Designing a minibinder against the type IV pilus assembly protein PilZ

This site on PilZ, a type IV pilus assembly protein from Eubacteriales, posed a problem of mixed chemistry. Aromatic and aliphatic side chains, which a binder gains by burying, lay among polar groups and backbone edges, which need hydrogen-bond partners once water is displaced. A 77-residue minibinder had to accommodate both across helices, strands and loops.

Target sequence: MRKRTFMRVNVNWSVEMESMLDRKKVTGVKVLTFSNAGLSFRCDKEIQVGESFVIDLPFASIPISVVRRLDDRYGALFLNISLEEIELIKENLYKDDGGSILMEAISQF

Starting binder sequence: MSFTVKNPQLFIAIAMIVLMLAYEQGRKIEDVTFLVGGKKVTAREFMEIIREKRPKAYEAFRQFLEALEAAEEEDEQ

Co-folded model of the target and the binder:
């Protein structure tokens, strides 16, 4: 196993998100990093820690909860992908012989 | 034991997470495979399926995969 403890991929996705509380749209959101547990984004509108949104990524609409703020940059966790699911994936990856991970997609992919 | 994604809206996101976790565990990205419509495919082959079926998602996945592969290449040097 590598010594890395956390991987964040730098990205540059301009997106919108929608408040889960009042359904209002937030535009001008730029996703800066994407990781196995969440993402970070920049936004000019003031967001409070603890707020939840559905963020419309190019490949999926994902519910997130904001957990950190520094100036106009925010860190958020995925709400529909639990830490328990992440640990199950890790266990399957660790146990796989020969490095194959089988994921099944339904036909509507 | 395999992990099955039932929500097609999440399949690409979960695939990205699987690839990141495999990388964190020291596995080669080229050795990760996905079962798509009964066919076993690599991440690059999966990307071509995305290009055909979900072109708006393709650019995001390509950027992600290239960044992950670049990180893998740096580690080998």
């Amino acid at each position: 196993m590598r010594k890395r403890t956390f991987m964040r991929v730098n990205v540059n996705w301009s997106v919108e998100m929608e408040s889960m509380l009042d359904r209002k749209k937030v535009t001008g959101v730029k996703v800066l990093t994407f990781s196995n547990a969440g993402l970070s984004f920049r936004c000019d509108k003031e967001i409070q820690v603890g707020e939840s949104f559905v963020i419309d990524l190019p490949f999926a609409s994902i519910p997130i909860s904001v957990v950190r703020r520094l100036d106009d940059r925010y860190g958020a966790l995925f709400l529909n992908i639990s830490l328990e699911e992440i640990e199950l994936i890790k266990e399957n990856l660790y146990k796989d012989d020969g490095g194959s991970i089988l994921m099944e997609a339904i036909s509507q992919f | 034991m395999s992990f099955t994604v039932k929500n097609p809206q999440l399949f690409i996101a979960i695939a990205m997470i699987v690839l990141m976790l495999a990388y964190e565990q020291g596995r080669k990205i080229e050795d990760v495979t996905f079962l798509v419509g009964g066919k076993k495919v690599t991440a690059r082959e999966f990307m071509e399926i995305i290009r055909e079926k979900r072109p708006k998602a393709y650019e995001a996945f390509r950027q992600f995969l290239e960044a992950l592969e670049a990180a893998e290449e740096e580690d080998e040097q």

All structures and changes in binding described here came from a computer model's assessment of predicted interfaces, and none was measured. Each mutant carried two edits to the binder and was compared with the reference, the best design up to that point, which at first was the starting binder.

Mutant 1. Met1 went to Gln and Ala60 to Gly. Met1, at the binder's tip, had grazed target Asn92, while Ala60, in helix 3, had rested against target Trp13, Pro58 and Phe59. Predicted affinity was far lower, and the reference stood. Gln1 made a backbone hydrogen bond with target Leu102, but Gly60 only brushed target Trp13. Losing the methyl group may have loosened the packing and destabilized the helix.

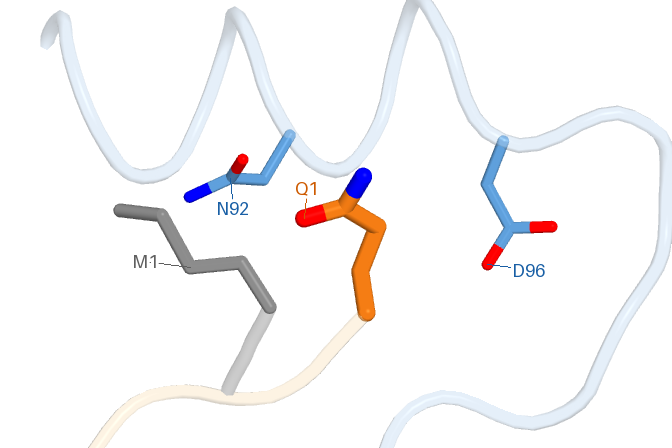
Met1 to Gln near target Asn92 and Asp96, with the old binder laid onto the new pose, the old side chain gray, the new one orange and target residues blue. Throughout, dashed lines are the polar contacts of just the one model drawn; only those that persist from model to model count as bonds in the text.

Mutant 2. Gly26, a loop residue with no lasting target contact, became Gln, and Ala60, beside target Trp13, Pro58 and Phe59, became Val. The pair was predicted to diminish binding sharply and was dropped. Gln26 reached target Arg2 and Arg4, and Val60 kept alanine's partners, but binder Gln63 lost its hydrogen bond to target Trp13. Valine's branching may have crowded this spot, or the loop may have needed glycine's flexibility.

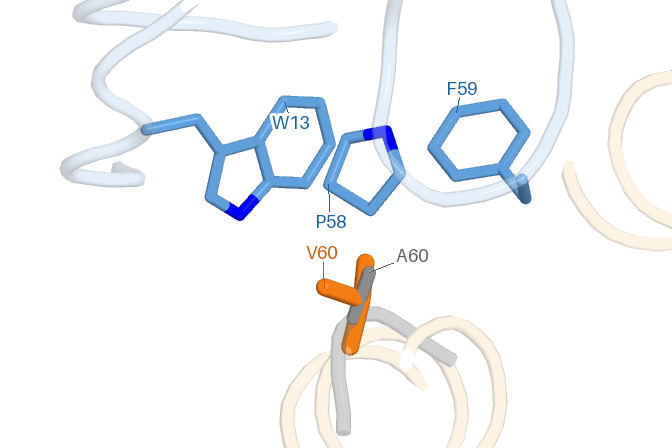
Ala60 to Val, with target Trp13, Pro58 and Phe59.

Mutant 3. The edits were Phe3 to Glu and Ile14 to Val. Phe3, in strand 1, had touched target Ile89 and paired its backbone with target Leu102; Ile14, in helix 1, had met target Ile81 and Met103. This mutant was predicted to bind much more weakly and was discarded. Glu3 held no steady contact, Val14 shifted to target Leu102, and binder Leu35 lost its backbone bond to target Met103. Replacing a ring with a charge probably unsettled the strand pairing.

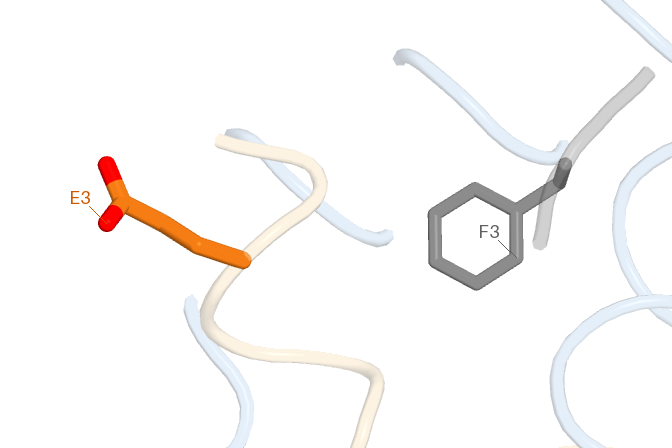
Phe3 to Glu, with the old binder laid onto the new pose and no target residue close enough to draw.

Mutant 4. In helix 1, Leu10 went to Asp and Ala22 to Glu. Leu10 had skimmed target Ile62 and Asn80, and Ala22 had lain against target Leu93. Predicted affinity fell steeply, so neither edit was kept. Asp10 only grazed target Ala60 and Ser61, while Glu22 stayed on target Leu93. Neither carboxylate found a salt bridge, which suggested a cost for placing charge near nonpolar surface.

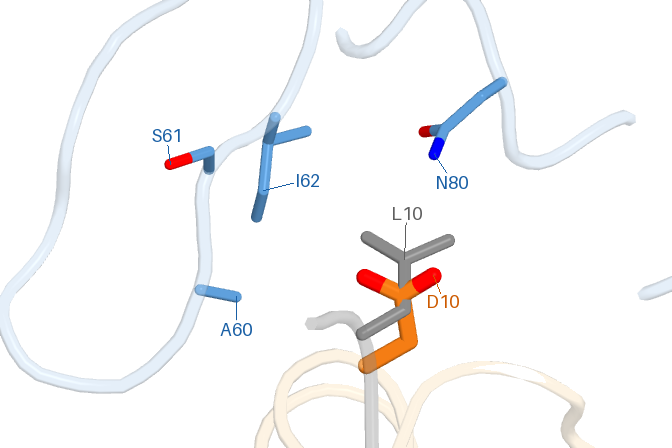
Leu10 to Asp, with target Ala60, Ser61, Ile62 and Asn80.

Mutant 5. Asp31, in a loop against target Gly99, became Glu, and Ala60, next to target Trp13, Pro58 and Phe59, became Leu. Binding was predicted to be far weaker, and the reference was retained. The complex could not be modelled with confidence, so no new contacts could be read. Leucine may have been too bulky there, but this remained a guess.

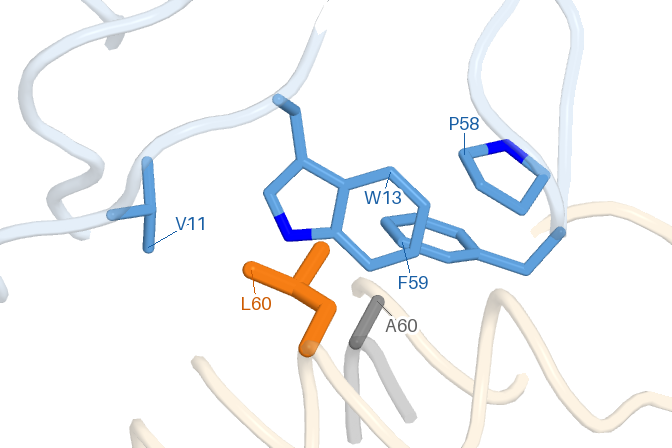
Ala60 to Leu, with target Val11, Trp13, Pro58 and Phe59.

Mutant 6. Glu24 was changed to Arg and Arg54 to Met. Glu24, in helix 1, had touched target Phe6 and Met7 and hydrogen-bonded to target Asn36 and the Met7 backbone. Arg54, in a loop, had bonded to the backbone of target Phe59. The edits were predicted to diminish binding and were set aside. Arg24 still reached target Met7 and Asn36, and Met54 moved to target Phe109, but both bonds to the target backbone vanished. The new side chains probably could not take over those polar roles.

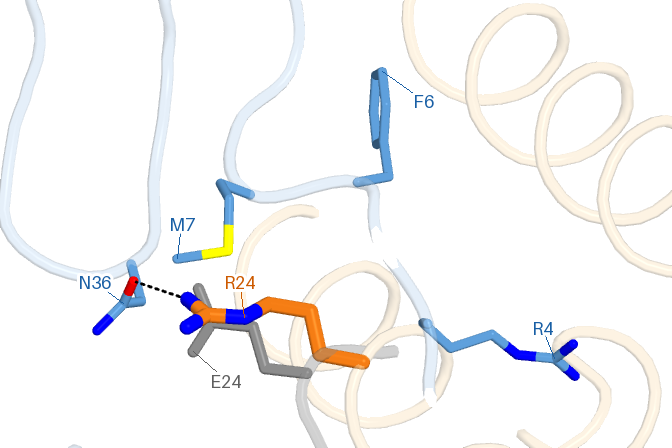
Glu24 to Arg, with target Arg4, Phe6, Met7 and Asn36.

Mutant 7. Met16 went to Glu and Lys56 to Pro. Met16, in helix 1, had nestled among target Trp13, Phe34 and Phe59, whereas Lys56, in helix 3, had just brushed target Pro58. Predicted affinity was lower, leaving the reference in place. Glu16 kept both phenylalanines but lost the tryptophan, and Pro56 remained peripheral. An aromatic pocket likely suited methionine better than a carboxylate, though proline could also have strained the helix.

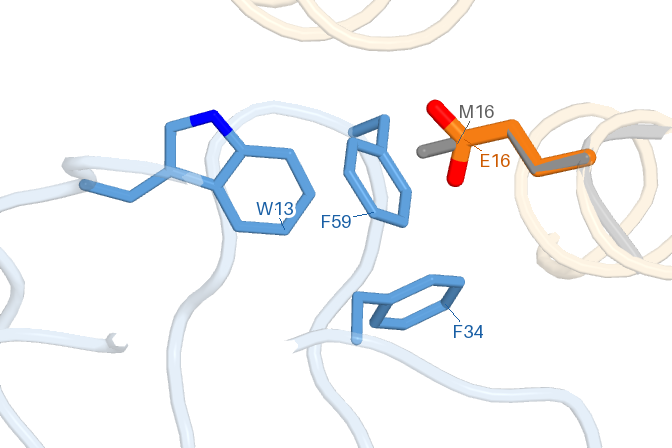
Met16 to Glu, with target Trp13, Phe34 and Phe59.

Mutant 8. Ala13, in helix 1 against target Phe59, became Gln, and Asp75, which had formed a salt bridge from helix 3 to target Arg4, became Ala. The mutant was predicted to bind far more tightly and became the reference, carrying both edits forward. Gln13 lay against target Ile62 and hydrogen-bonded to target Asn80, while Ala75 only grazed target Arg4. Glutamine's reach and amide were a plausible source of the gain, and an exposed salt bridge may have been worth little, but the edits were not tested separately.

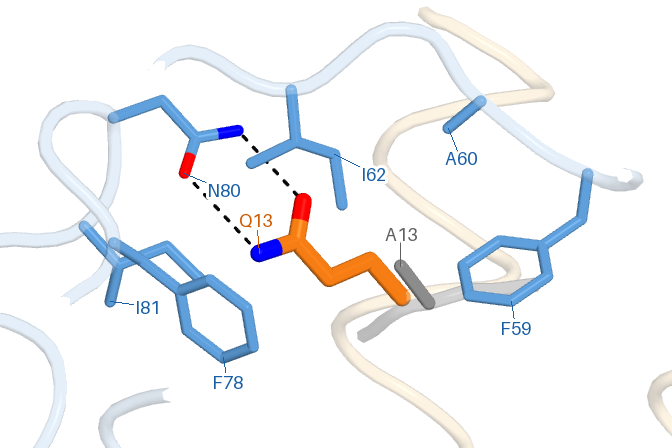
Ala13 to Gln, with target Phe59, Ala60, Ile62, Phe78, Asn80 and Ile81.

Mutant 9. Ile17 and Phe34 each went to Leu. Ile17, in helix 1, had contacted target Asn36 and Ile81, and Phe34, in strand 2, had covered target Met103. Predicted affinity dropped a long way, and both edits were rejected. Leu17 kept the same partners, but Leu34 made only glancing contact with target Ile101 and Met103. The binder may have needed a broad ring against that methionine, although the altered shape at position 17 could also have mattered.

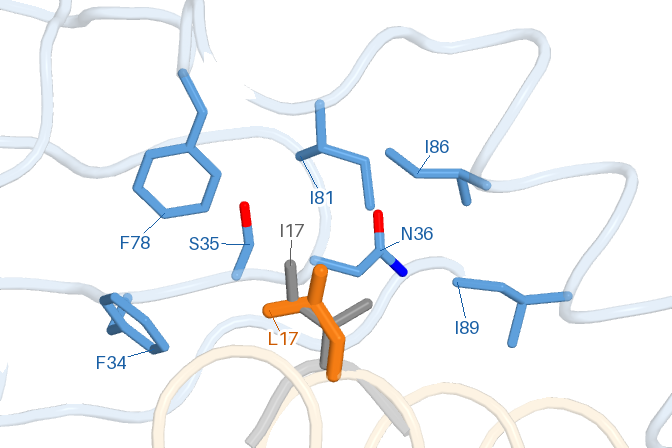
Ile17 to Leu, with target Phe34, Ser35, Asn36, Phe78, Ile81, Ile86 and Ile89.

Mutant 10. Thr4, in strand 1 against target Ile106, became Gln, and Val36, in strand 2 against target Phe109, became Asp. Predicted affinity was essentially unchanged, so the reference stayed. Gln4 touched target Leu102, and Asp36 hydrogen-bonded to the backbone of target Ala105, Ile106 and Ser107. The new bonds may only have repaid the cost of stripping water from aspartate and losing valine's contact.

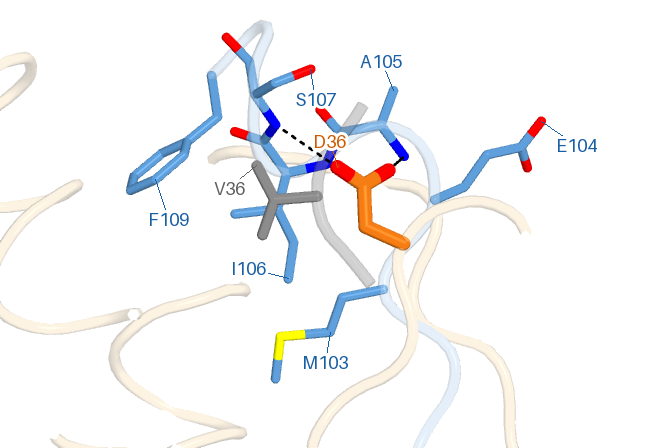
Val36 to Asp, with target Met103 through Ser107 and Phe109.

Mutant 11. Glu24 went to Gly and Lys56 to Glu. Glu24 had engaged target Phe6, Met7 and Asn36, while Lys56 had sat at the fringe of target Pro58. The pair was predicted to diminish binding greatly and went no further. Gly24 made only a backbone bond with target Arg4, and Glu56 stayed marginal. As in mutant 6, losing glutamate's hydrogen bonds was a likely cause, perhaps compounded by glycine's weak helix propensity.

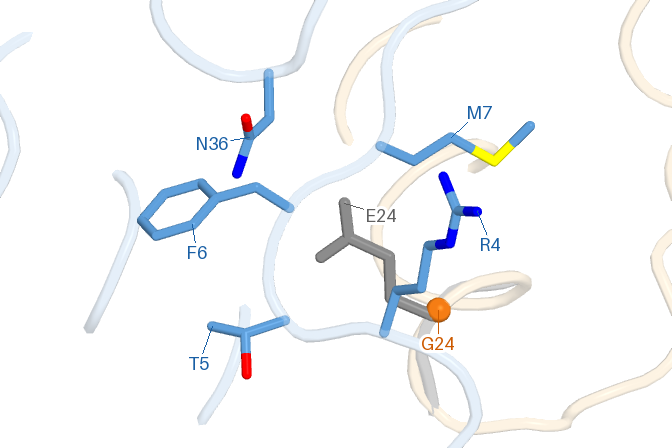
Glu24 to Gly, with target Arg4, Thr5, Phe6, Met7 and Asn36.

Mutant 12. Ile14, which in this reference touched target Met103, became Tyr, and Arg54, bonded to the backbone of target Phe59, became Gln. The mutant was predicted to bind more weakly and was not kept. Tyr14 contacted target Ile81 and Met103 and hydrogen-bonded to target Glu85, while Gln54 moved to target Phe109. Giving up arginine's bond, as in mutant 6, may have outweighed those additions, or the tyrosine ring may have fitted poorly.

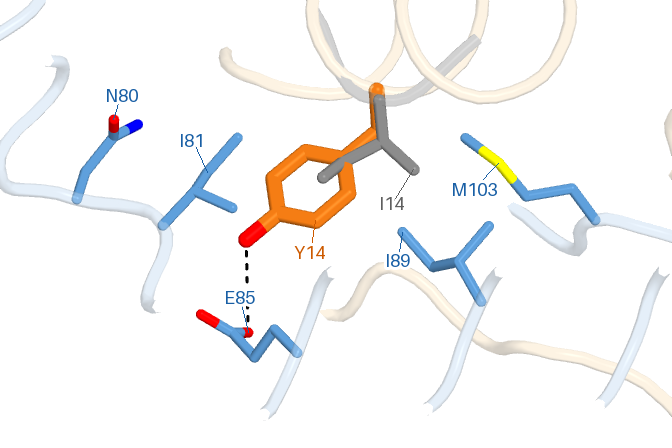
Ile14 to Tyr, with target Asn80, Ile81, Glu85, Ile89 and Met103.

Mutant 13. The edits were Gln9 to Phe and Ala57 to Pro. Gln9, in helix 1, had leaned on target Ala60, and Ala57, in helix 3, on target Phe59. Predicted affinity declined, and the reference held. Phe9 only skimmed target Phe59 and Ala60, while Pro57 kept alanine's contact. The ring apparently found no pocket to fill, and proline may have distorted its helix.

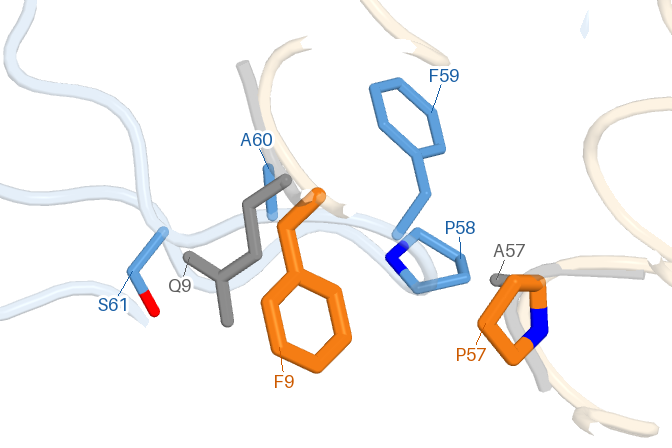
Gln9 to Phe and Ala57 to Pro, with target Pro58, Phe59, Ala60 and Ser61.

Mutant 14. Pro8, in helix 1 against target Phe109, went to Leu, and Gln63, hydrogen-bonded from helix 3 to target Trp13, went to Val. Much weaker binding was predicted, and the mutant was abandoned. Neither new residue stayed in contact with the target, and binder Phe11 and Phe46 also lost target Phe109. Proline may have helped shape the cradle for that ring, and valine could not replace glutamine's hydrogen bond.

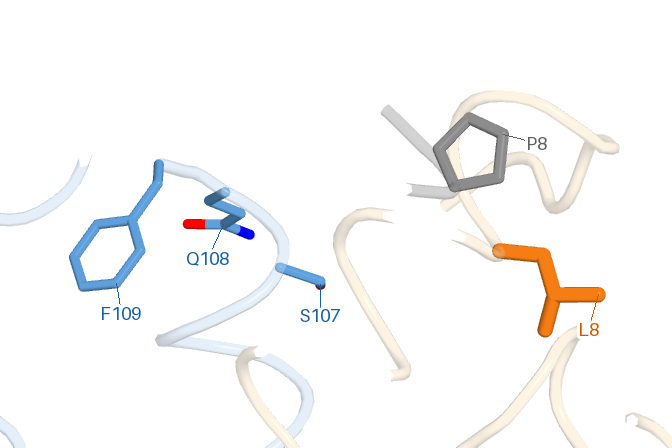
Pro8 to Leu, with target Ser107, Gln108 and Phe109.

Mutant 15. Gln63 to Val was paired with Phe64 to Tyr. These helix 3 neighbors had, respectively, bonded to target Trp13 and touched target Val9. Predicted affinity was far lower, so the reference remained. Val63 again lacked a steady partner; Tyr64 kept target Val9 and added target Phe34, which binder Met20 lost. The shared valine edit was a suspect in both this mutant and the last, though tyrosine may also have displaced useful packing.

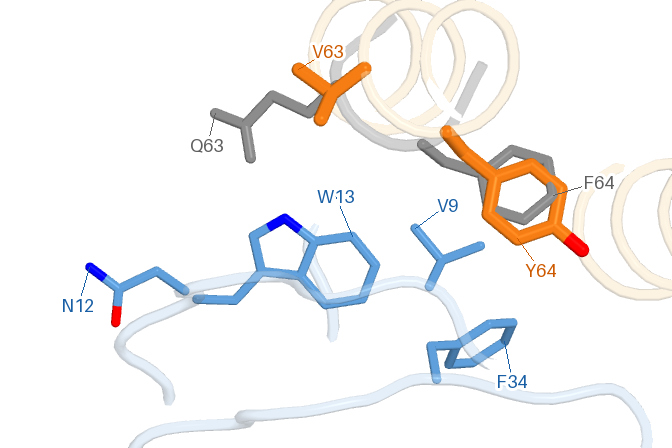
Phe64 to Tyr and Gln63 to Val, with target Val9, Asn12, Trp13 and Phe34.

Mutant 16. Tyr23 became Leu and Arg27 became Val. Tyr23, in helix 1, had lain against target Arg4 and Met7, with its backbone bonded to Arg4. Arg27, in the following loop, had bonded to the backbone of target Leu93 and Asp96. The edits were predicted to diminish binding and were dropped. Leu23 kept only target Met7, Val27 touched target Gly99, and binder Glu24 lost its bond to target Asn36. The smaller, nonpolar side chains probably left this region less well anchored.

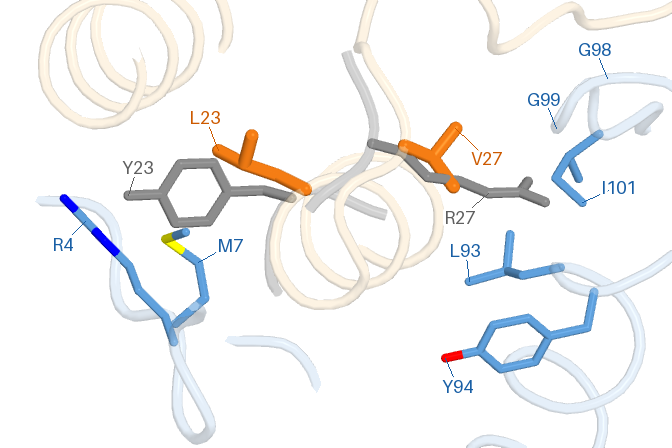
Arg27 to Val and Tyr23 to Leu, with target Arg4, Met7, Leu93, Tyr94, Gly98, Gly99 and Ile101.

Mutant 17. Ile14, against target Met103, and Gly37, a loop residue grazing target Ala105, both went to Lys. The mutant was predicted to bind about as tightly as the reference, which was kept. Lys14 lay along target Ile81 and Met103 and formed a salt bridge with target Glu85, while Lys37 met target Gln108. Lysine's hydrocarbon stem probably stood in for isoleucine, with the charge pair roughly offsetting the cost of partial burial.

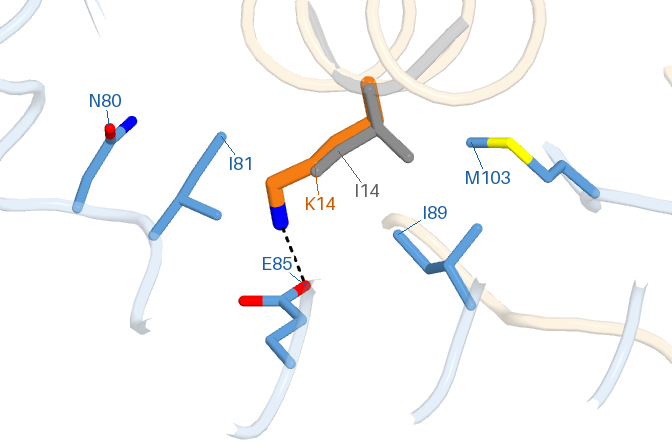
Ile14 to Lys, with target Asn80, Ile81, Glu85, Ile89 and Met103.

Mutant 18. Lys6 went to Ser and Ile14 to Leu. Lys6, in the loop before helix 1, had made a backbone hydrogen bond to target Ser107, and Ile14 had touched target Met103. The pair was predicted to boost binding, and both edits entered the new reference. Ser6 contacted target Ile106, Leu14 spanned target Ile81 and Met103, and binder Val18 also reached that methionine. Tyrosine and lysine had spanned the same residues without a gain, so leucine's shape and helix preference, or the serine, may have made the difference.

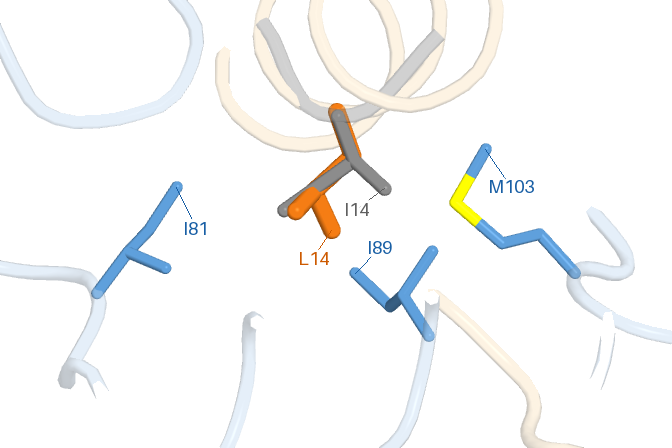
Ile14 to Leu, with target Ile81, Ile89 and Met103.

Mutant 19. Thr33 and Ala60 each became Gly. Thr33, in a loop, had brushed target Gly99 and Ser100, and Ala60 had rested on target Trp13 and Pro58. Predicted affinity was lower, and the reference was unchanged. Gly33 gained a backbone bond with target Ile101, but Gly60 retained only faint contact with alanine's partners. As in mutant 1, the missing methyl group and added flexibility were likely costs.

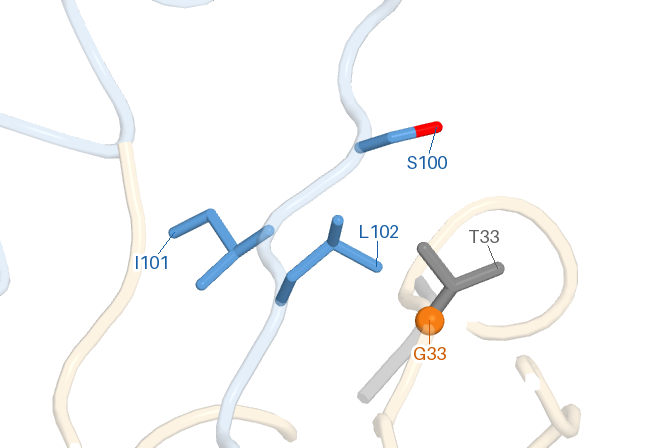
Thr33 to Gly, with target Ser100, Ile101 and Leu102.

The best design overall was mutant 18, which combined Lys6 to Ser, Ala13 to Gln, Ile14 to Leu and Asp75 to Ala. Its interface was modelled with confidence, and it was predicted to bind far more tightly than the starting binder.

Final binder sequence: MSFTVSNPQLFIQLAMIVLMLAYEQGRKIEDVTFLVGGKKVTAREFMEIIREKRPKAYEAFRQFLEALEAAEEEAEQ

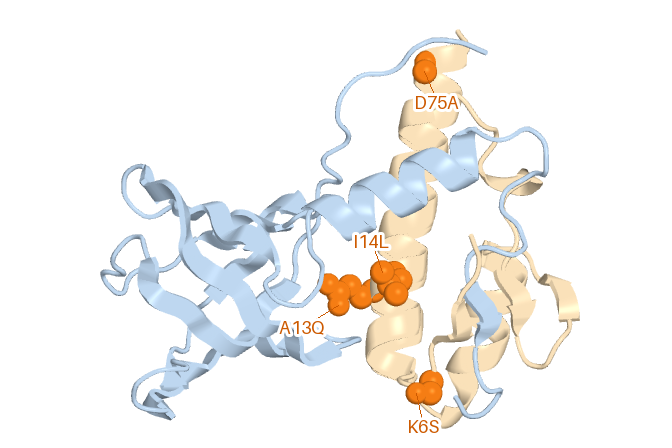
The whole final complex, with the target pale blue, the binder pale orange and the side chains that differ from the start as orange spheres.

Because edits came in pairs, the preferences at single positions remained inferences. The predictions favored a largely hydrophobic face on binder helix 1: Leu14 against target Ile81 and Met103, Met16 against target Phe34 and Phe59, and Ile17, Met20 and Leu21 around target Asn36. They also favored keeping the backbone pairing of binder Phe3, Val5 and Leu35 with target Leu102 through Ala105. Binder Phe3 and Phe34 supplied aromatic rings against target Met103, and binder Pro8, Phe11 and helix 2 enclosed target Phe109.

Polar side chains were favored where they had definite partners: binder Gln13 with target Asn80, Glu24 with target Asn36 and the Met7 backbone, and Arg27 with the target Leu93 backbone. Binder position 60 appeared to need alanine, since mutants with smaller or larger residues there all had lower predicted affinity. Keeping binder Arg54 and Gln63 was also favored, although their hydrogen bonds did not persist in the final model. The predictions argued against carboxylates facing nonpolar patches, against new glycines or prolines in the helices, and against assuming that an extra hydrogen bond or salt bridge would by itself tighten binding.